The chemical problem at this site is to cover a surface that mixes greasy side chains with charged and polar ones. A binder must shield the greasy patches from water while giving any polar group it buries a partner. The target is a DUF3870 domain-containing protein from Fusobacteriaceae, possibly one domain of it, and the binder is a nanobody.

Target sequence: MGKSVLVTGYSKVPAKTSAADIYSVMGICMEIDVESGYILEADCTLVTELSKNYVIGLLKGENINDIAALEEKFRKGYQGSAKKALVTGMKICHDRYLKALQNRKALEEETI

Starting nanobody: EVQLVESGGGLVQAGGSLRLSCVASGITLEDRYLAWYRQPPGNERDWVATIYKDITGYADSVKGRFTVSRDNAKNTLYLQMNSLEPEDTATYYCWDKKDSIWGQGTLVTVSS

The predicted pose of the binder on its target:
Amino acid sequence: MGKSVLVTGYSKVPAKTSAADIYSVMGICMEIDVESGYILEADCTLVTELSKNYVIGLLKGENINDIAALEEKFRKGYQGSAKKALVTGMKICHDRYLKALQNRKALEEETI
Amino acid sequence: EVQLVESGGGLVQAGGSLRLSCVASGITLEDRYLAWYRQPPGNERDWVATIYKDITGYADSVKGRFTVSRDNAKNTLYLQMNSLEPEDTATYYCWDKKDSIWGQGTLVTVSS
Repeated sequence: MGKSVLVTGYSKVPAKTSAADIYSVMGICMEIDVESGYILEADCTLVTELSKNYVIGLLKGENINDIAALEEKFRKGYQGSAKKALVTGMKICHDRYLKALQNRKALEEETI
Repeated sequence: EVQLVESGGGLVQAGGSLRLSCVASGITLEDRYLAWYRQPPGNERDWVATIYKDITGYADSVKGRFTVSRDNAKNTLYLQMNSLEPEDTATYYCWDKKDSIWGQGTLVTVSS
């Protein structure tokens, strides 16, 4: 039963190393209730459990359609170097959620 | 440069209707994620409705009473508000996700 969708969003972050063109990948993963847009679960690629749990807490229980408020929560609350990459990852998750809705809606119109 | 200009706000009695408009310049609204937000006096902005292509979403408090739509020929986003309640009193804003641009807002006052 397709009541939720798992979406991921990542961005490449230049690593501070001597090796040429090495990137760290920063990502957010969300399970979203397709019909409502509520974020049921979230995870991210931050290293420490404190920072992971903080970011998860900003997302879980919120509505992905309220993307402007989610951006503001990151701006106000997360003062780490990965802020821009996390916001980008969140926006990619939202884009993928919208694509999932578009596909579901097309299938529903075919059954009419 | 993106500019969004809201209009159509005013004073209305409870149970009444209003239609808000948001005219865009500098972009074409087609295929963009667009949203209506509202800010009640003394409170934070609340998500109201979204539209992306043929997909719409609504906050629980307005579902069934408000309808978001877009007229691509007029490059205008609309919010039809029916069965208005005093709790709907707020400044209403439109928002474009891609460029993260807010309009200036239009005030809606619902008297009891």

All structures, and every verdict on whether a swap strengthens, weakens or preserves binding, are computed rather than measured. Numbering runs sequentially along each chain, not by an antibody scheme. Each mutant is built on and compared with the incumbent, the best design so far.

## Mutant 1: I55S

Q: Binder I55, in CDR2, packs against target L101 and Q102. Is I55S likely to make the binder stickier?

A: No, likely far less sticky. No reliable bound pose emerges. Serine is short and polar, so it probably cannot cover the greasy helix surface that isoleucine does.

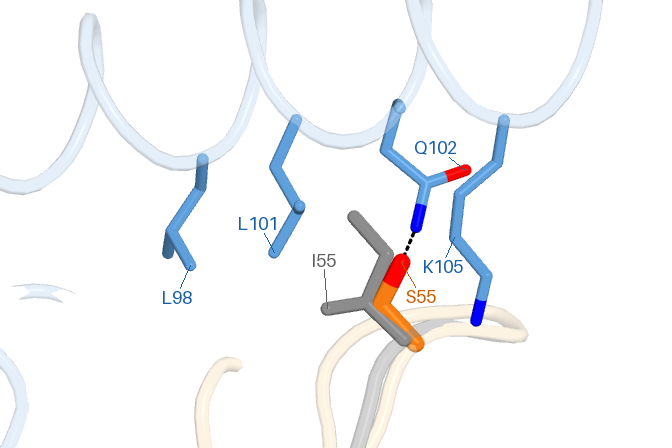
I55S beside target L98, L101, Q102 and K105, with the old side chain gray, the new one orange and target residues blue. In every panel, a dashed line is a polar contact in that particular model; the description keeps to bonds found in a majority of the models.

## Mutant 2: Y52R

Q: Binder Y52, also in CDR2, rests on target L98. Good or bad for binding: Y52R?

A: Bad, the prediction says, and the complex cannot be placed with confidence. A flexible, charged arginine is presumably a poorer lid for leucine than an aromatic ring.

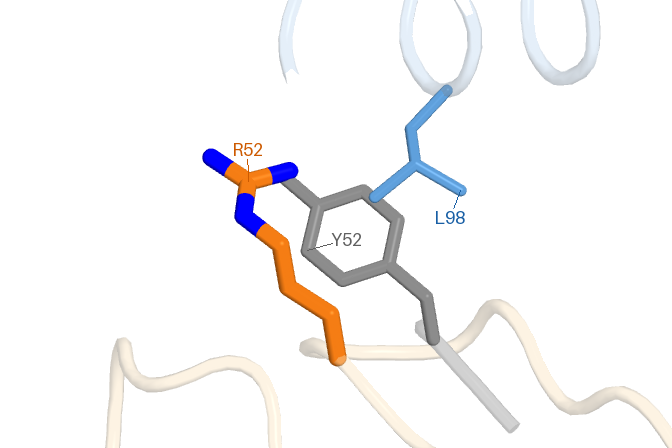
Y52R near target L98.

## Mutant 3: K97H

Q: Binder K97, in CDR3, touches target I67, packs against and hydrogen-bonds to target H94, and forms a salt bridge with target D95. Does K97H make the binder bind better?

A: No, it is predicted to bind worse, and its pose is uncertain. Histidine is shorter and mostly neutral, so it probably gives up the salt bridge.

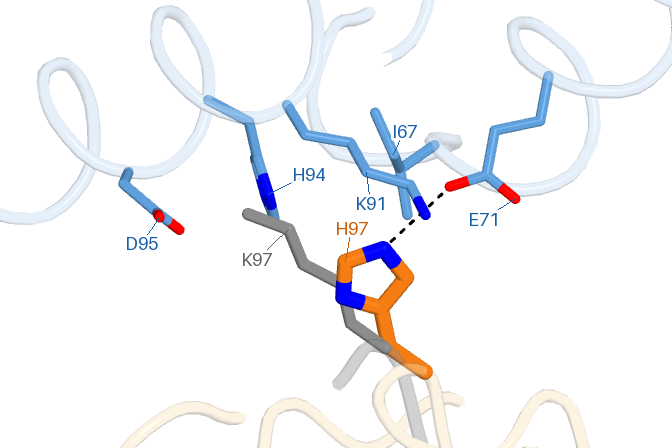
K97H with target I67, E71, K91, H94 and D95.

## Mutant 4: I55V

Q: What is the expected binding outcome of I55V, which shortens the binder side chain lying against target L101 and Q102?

A: Probably diminished binding. Valine still touches both residues, but with one carbon fewer it likely buries less surface. Its penalty is milder than serine's, suggesting that both size and greasiness matter.

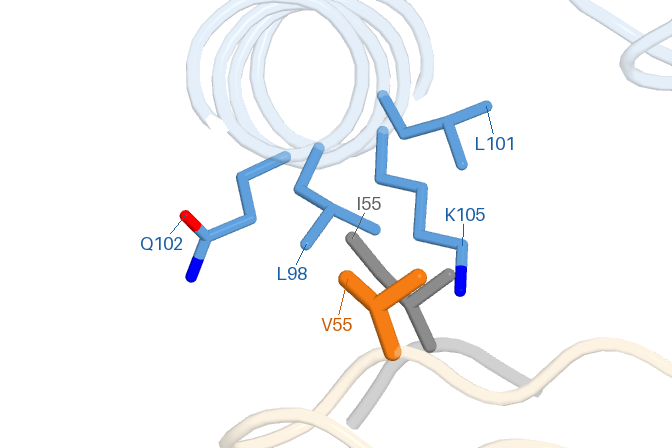
I55V with target L98, L101, Q102 and K105.

## Mutant 5: Y52T

Q: True or false: Y52T, replacing the binder's ring on target L98, makes a weaker binder.

A: True, it is predicted to be much weaker, with no dependable pose. Threonine is probably too short to cover the leucine.

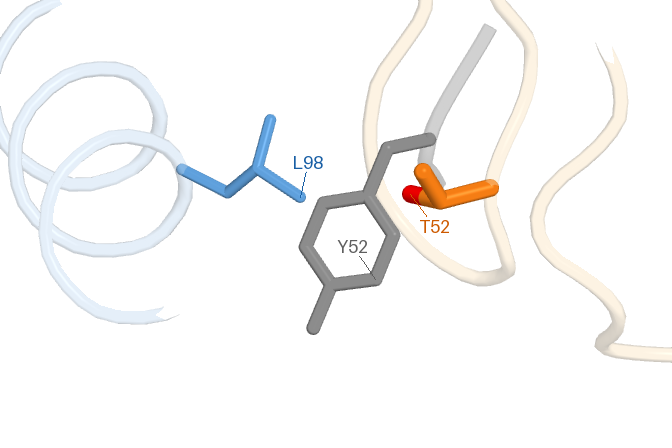
Y52T near target L98.

## Mutant 6: Y52W

Q: Suppose Y52W were introduced at that same contact with target L98. What would happen to binding?

A: It would likely improve. Tryptophan keeps target L98 and reaches target Q102 too. Its broader ring seems to outweigh two losses elsewhere: a hydrogen bond from binder Y33 to target N65, and binder K97's packing on target I67. Y52W joins the incumbent.

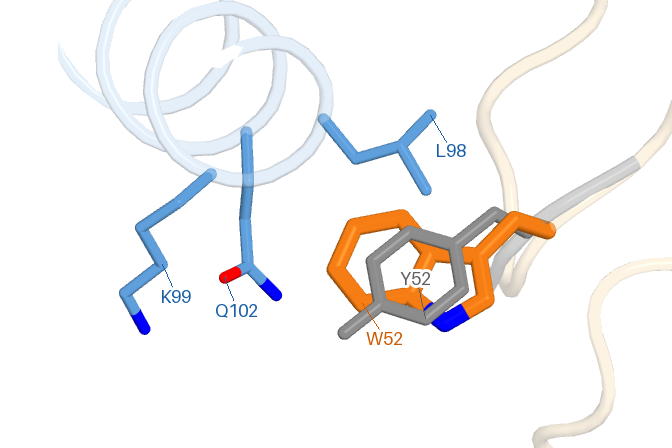
Y52W with target L98, K99 and Q102.

## Mutant 7: Y33L

Q: Binder Y33, in CDR1, hydrogen-bonds to the backbone of target N65 and lies against target H94 and L98. Is Y33L likely to make the binder stickier?

A: No, likely less sticky. Leucine keeps the packing but cannot make the hydrogen bond. Binder Y37 and K97 gain bonds to the target backbone, while binder Y37, W47 and T50 lose packing on target D66, N63 and N65, respectively. That looser hold on the loop may be the cost.

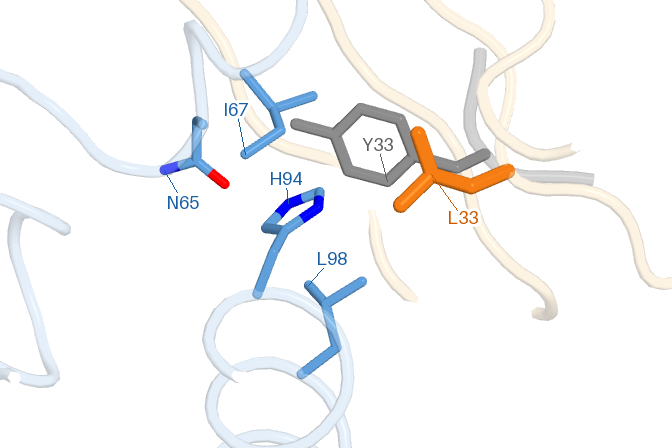
Y33L with target N65, I67, H94 and L98.

## Mutant 8: Y33R

Q: Good or bad for binding: Y33R, in place of the binder tyrosine that meets target N65, H94 and L98?

A: Very bad, by prediction, and no convincing complex forms. A long, charged side chain may be hard to bury beside the target's leucine.

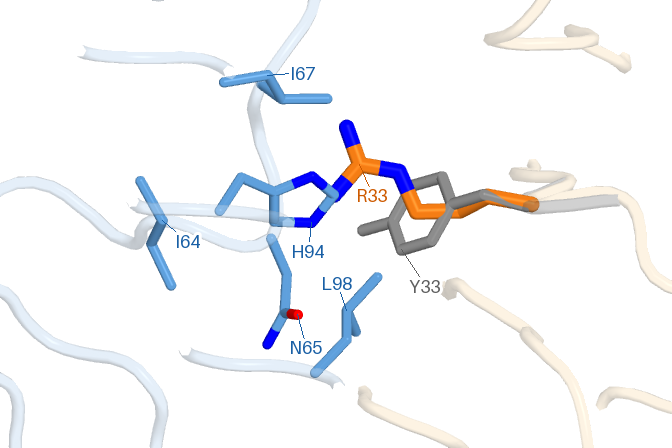
Y33R laid onto the earlier design's pose, with target I64, N65, I67, H94 and L98.

## Mutant 9: Y33L and D54Y

Q: Binder Y33 meets target N65, H94 and L98. Binder D54, in CDR2, holds target K105 through packing, a backbone hydrogen bond and a salt bridge, but lies near the like-charged target E109. Does Y33L with D54Y improve binding?

A: No, predicted binding falls sharply and the pose is unresolved. Y33L alone costs less, so D54Y seems to add harm, perhaps by putting a bulky neutral ring against the lysine.

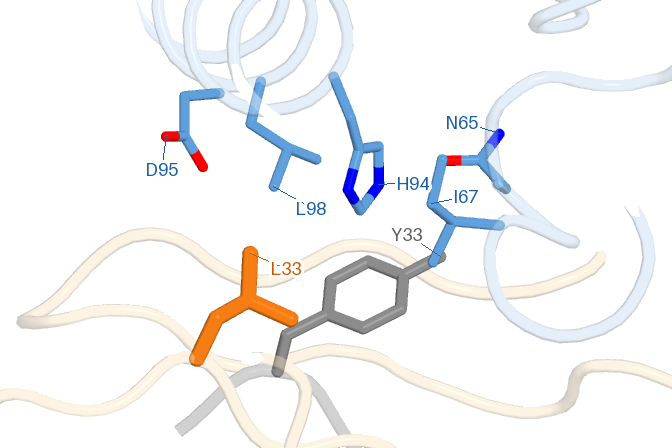
Y33L with target N65, I67, H94, D95 and L98.

## Mutant 10: W95F and K97Y

Q: In CDR3, binder W95 covers target I67 and A68, and binder K97 engages target H94 and D95. What is the expected outcome of W95F with K97Y?

A: Probably much diminished binding, with no trustworthy pose. One swap shrinks a greasy cover and the other removes a charge. Either could be responsible.

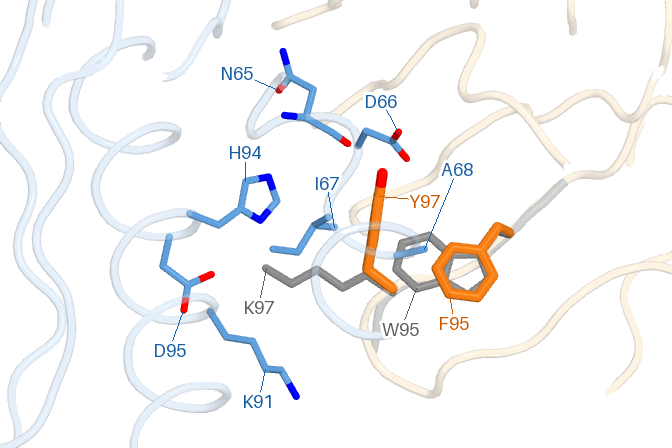
W95F and K97Y laid onto the earlier design's pose, with target N65, D66, I67, A68, K91, H94 and D95.

## Mutant 11: W52Y and W95I

Q: Binder W52 lies on target L98 and Q102, and binder W95 on target I67 and A68. True or false: W52Y with W95I weakens binding.

A: True, the model makes it far weaker and settles on no clear pose. W52Y undoes an earlier gain, and isoleucine may cover the second patch poorly, though W95I is not tested alone.

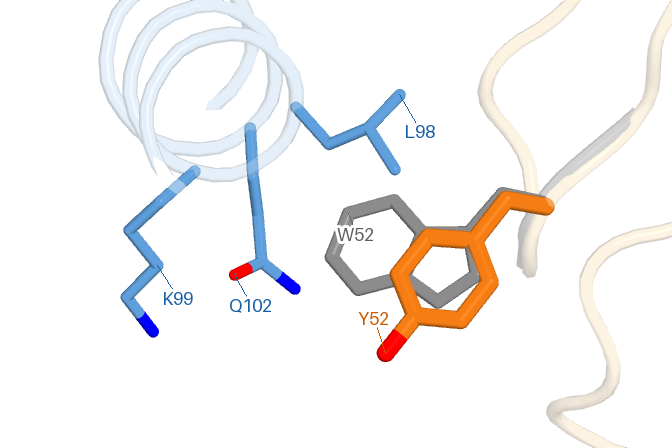
W52Y laid onto the earlier design's pose, with target L98, K99 and Q102.

## Mutant 12: Y33D and T50A

Q: Binder Y33 contacts target N65, H94 and L98, and binder T50, in CDR2, also touches that asparagine. Suppose Y33D and T50A were introduced together. What would happen?

A: Binding would probably weaken greatly, and the docking is unreliable. Burying an acid near target L98 and D95 could be costly, as could trimming the threonine. The two effects cannot be separated.

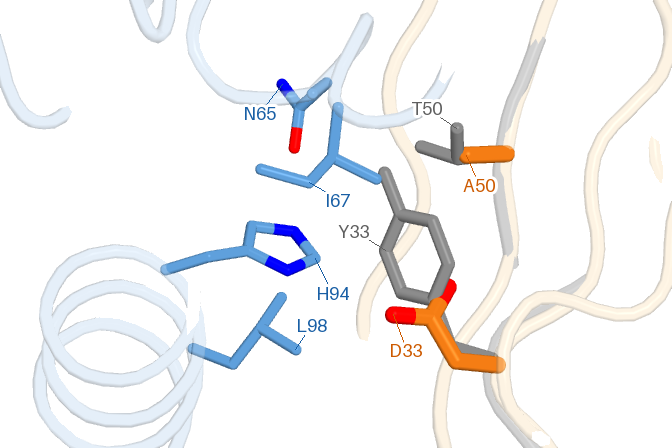
Y33D and T50A laid onto the earlier design's pose, with target N65, I67, H94 and L98.

## Mutant 13: Y33A

Q: Is Y33A, removing the binder ring that bonds to the target N65 backbone and leans on target H94 and L98, likely to make the binder stickier?

A: Yes, likely stickier. Alanine only grazes target L98, but binder K97 regains target I67 and adds hydrogen bonds with target K91, while binder D54 moves clear of target E109. Removing the ring may let the surfaces settle better, so its hydrogen bond appears dispensable. Y33A joins Y52W in the incumbent.

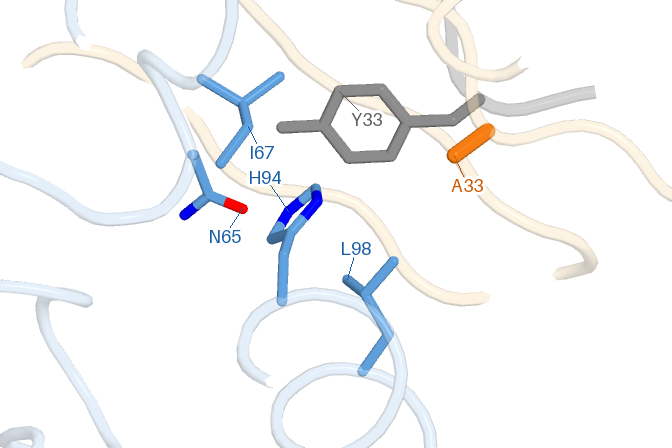
Y33A with target N65, I67, H94 and L98.

## Mutant 14: K97R and K98E

Q: Binder K97 now engages target I67, K91, H94 and D95, while binder K98 just brushes target K91. Good or bad for binding: K97R with K98E?

A: Neither, as predicted binding hardly moves. Arginine keeps target I67, the hydrogen bond to H94 and the salt bridge to D95, but loses K91. The glutamate finds no lasting partner. Keeping the positive charge at binder position 97 probably preserves what matters, though the swaps could offset each other. Neither is kept from this mutant.

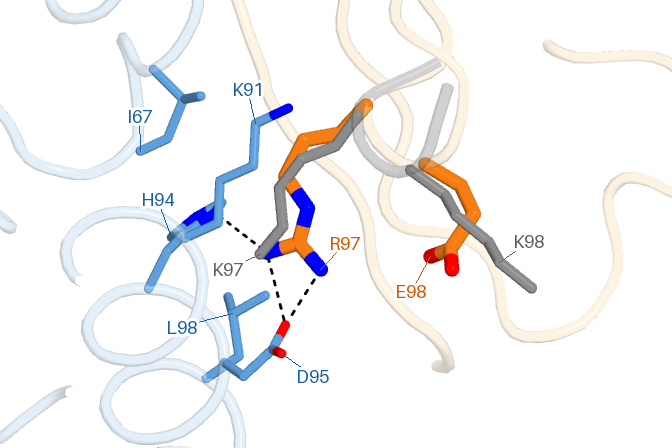
K97R and K98E with target I67, K91, H94, D95 and L98.

## Mutant 15: A33E

Q: Binder A33 makes only glancing contact with target L98. Does A33E make the binder bind better?

A: No, modelled binding drops. Glutamate hydrogen-bonds to target H94 but sits close to target D95, where like charges probably repel. CDR2 also trades contacts: among the changes, binder D54 gains a hydrogen bond to target Q102 and loses its salt bridge to target K105.

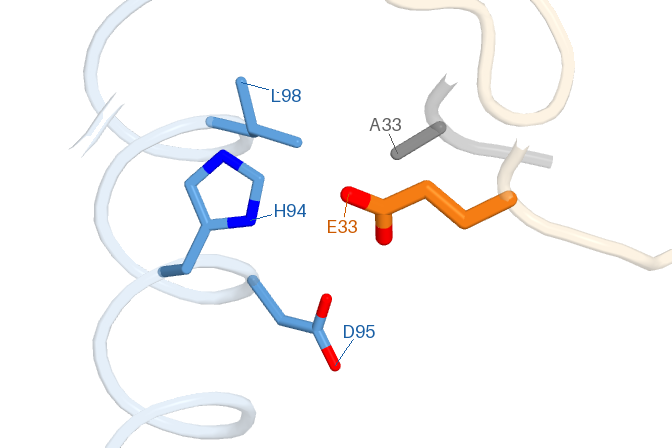
A33E with target H94, D95 and L98.

## Mutant 16: D54S

Q: Binder D54 forms a salt bridge with target K105. What is the expected outcome of D54S?

A: Probably unchanged binding. Serine hydrogen-bonds to the same lysine through both backbone and side chain, apparently making up for the lost charge. The incumbent keeps D54.

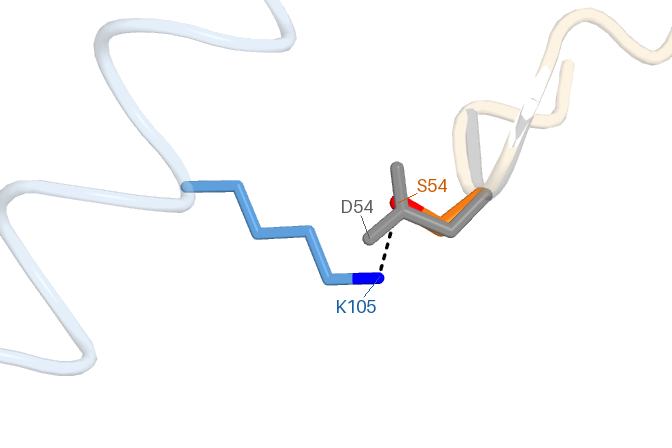
D54S beside target K105.

## Mutant 17: A33I and K97R

Q: Binder A33 skims target L98, and binder K97 contacts target I67, K91, H94 and D95. True or false: A33I with K97R makes a weaker binder.

A: False, it is predicted to be stronger. Isoleucine packs against target L98. Arginine rests on target I67 and K91, hydrogen-bonds to H94 and the K91 backbone, and keeps the D95 salt bridge. Elsewhere, binder D60 gains packing on target Y38, and binder S100 loses hydrogen bonds to target E71 and K91.

Extra greasy contact with the charge preserved is a plausible reason, but neither swap can take sole credit. The contacts do not explain why isoleucine works in this pair when leucine at position 33 fares poorly. Both swaps enter the incumbent.

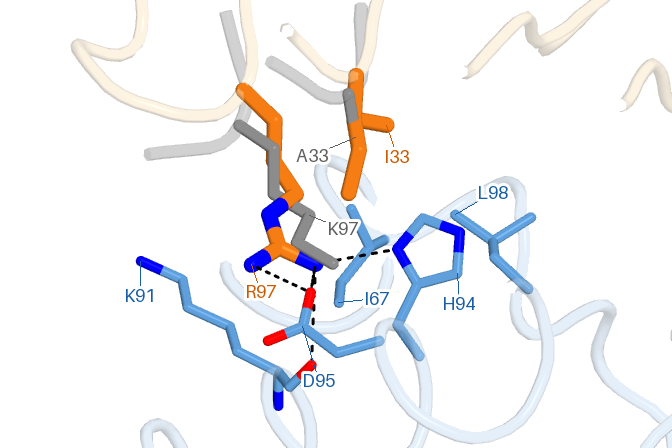
A33I and K97R with target I67, K91, H94, D95 and L98.

## Mutant 18: T50Q

Q: Binder T50 sits against target N65. Suppose T50Q were introduced. What would happen to binding?

A: Probably little change at all. Glutamine keeps that packing and hydrogen-bonds to target N65 and H94, while binder I33 also reaches H94. The new bonds may merely repay the cost of taking a flexible amide out of water. T50 stays.

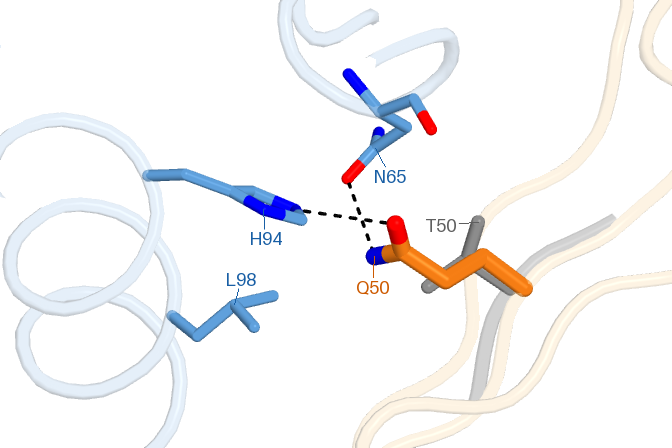
T50Q with target N65, H94 and L98.

## Mutant 19: G57F and R97I

Q: Binder G57, in CDR2, scarcely meets target N65. Binder R97 packs on target I67 and K91 and makes polar links to target K91, H94 and D95. Is G57F with R97I likely to make the binder stickier?

A: No, likely far less sticky. Phenylalanine spreads over target S36, N65, Y97, L98 and L101, and isoleucine still touches target I67 and K91. However, the arginine's hydrogen bonds and salt bridge vanish, as does binder D54's backbone bond to target K105. Losing those links is a likely cause, but the new ring could also be crowding the site. The incumbent stands.

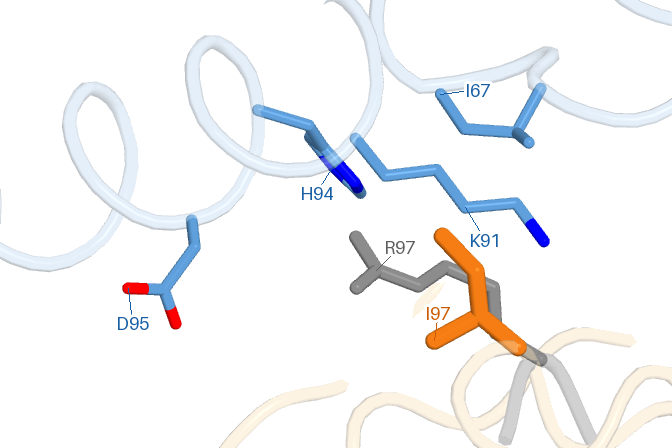
R97I with target I67, K91, H94 and D95.

## What this target wants

The best design overall is mutant 17, which differs from the start by Y33I, Y52W and K97R. It is predicted to bind far better than the starting nanobody, and its interface is modelled with confidence.

Final sequence: EVQLVESGGGLVQAGGSLRLSCVASGITLEDRILAWYRQPPGNERDWVATIWKDITGYADSVKGRFTVSRDNAKNTLYLQMNSLEPEDTATYYCWDRKDSIWGQGTLVTVSS

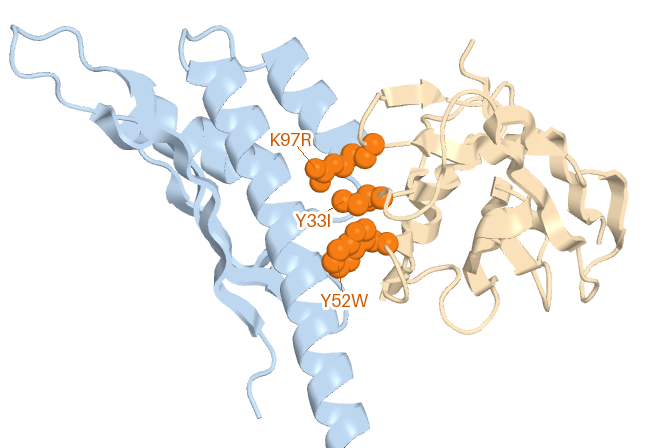
The final complex, with the target pale blue, the binder pale orange and the side chains that differ from the start as orange spheres.

The predictions favor generous nonpolar cover for the target helix bearing L98 through Q102. Binder position 52 does best with tryptophan, which in the final model spans target L98, K99 and Q102, and position 55 with isoleucine against target L101 and Q102. Binder position 33 suits alanine or, alongside R97, isoleucine, though not leucine.

They also favor a long, positive side chain at binder position 97 to meet target H94 and D95. Binder W95 is worth keeping over target I67 and A68, although it is only ever replaced in double mutants. Framework residues complete the modelled interface without being tested: binder Y37 on target D66 and A68, W47 on the N63 to D66 loop, D60 on Y38 and W102 on A68.

Binder position 54 accepts aspartate or serine beside target K105, and position 50 accepts threonine or glutamine beside target N65. The predictions argue against shrinking binder positions 52 and 55, placing charge at 33 or 52, removing the charge at 97 and, more tentatively, putting a bulky ring at 54.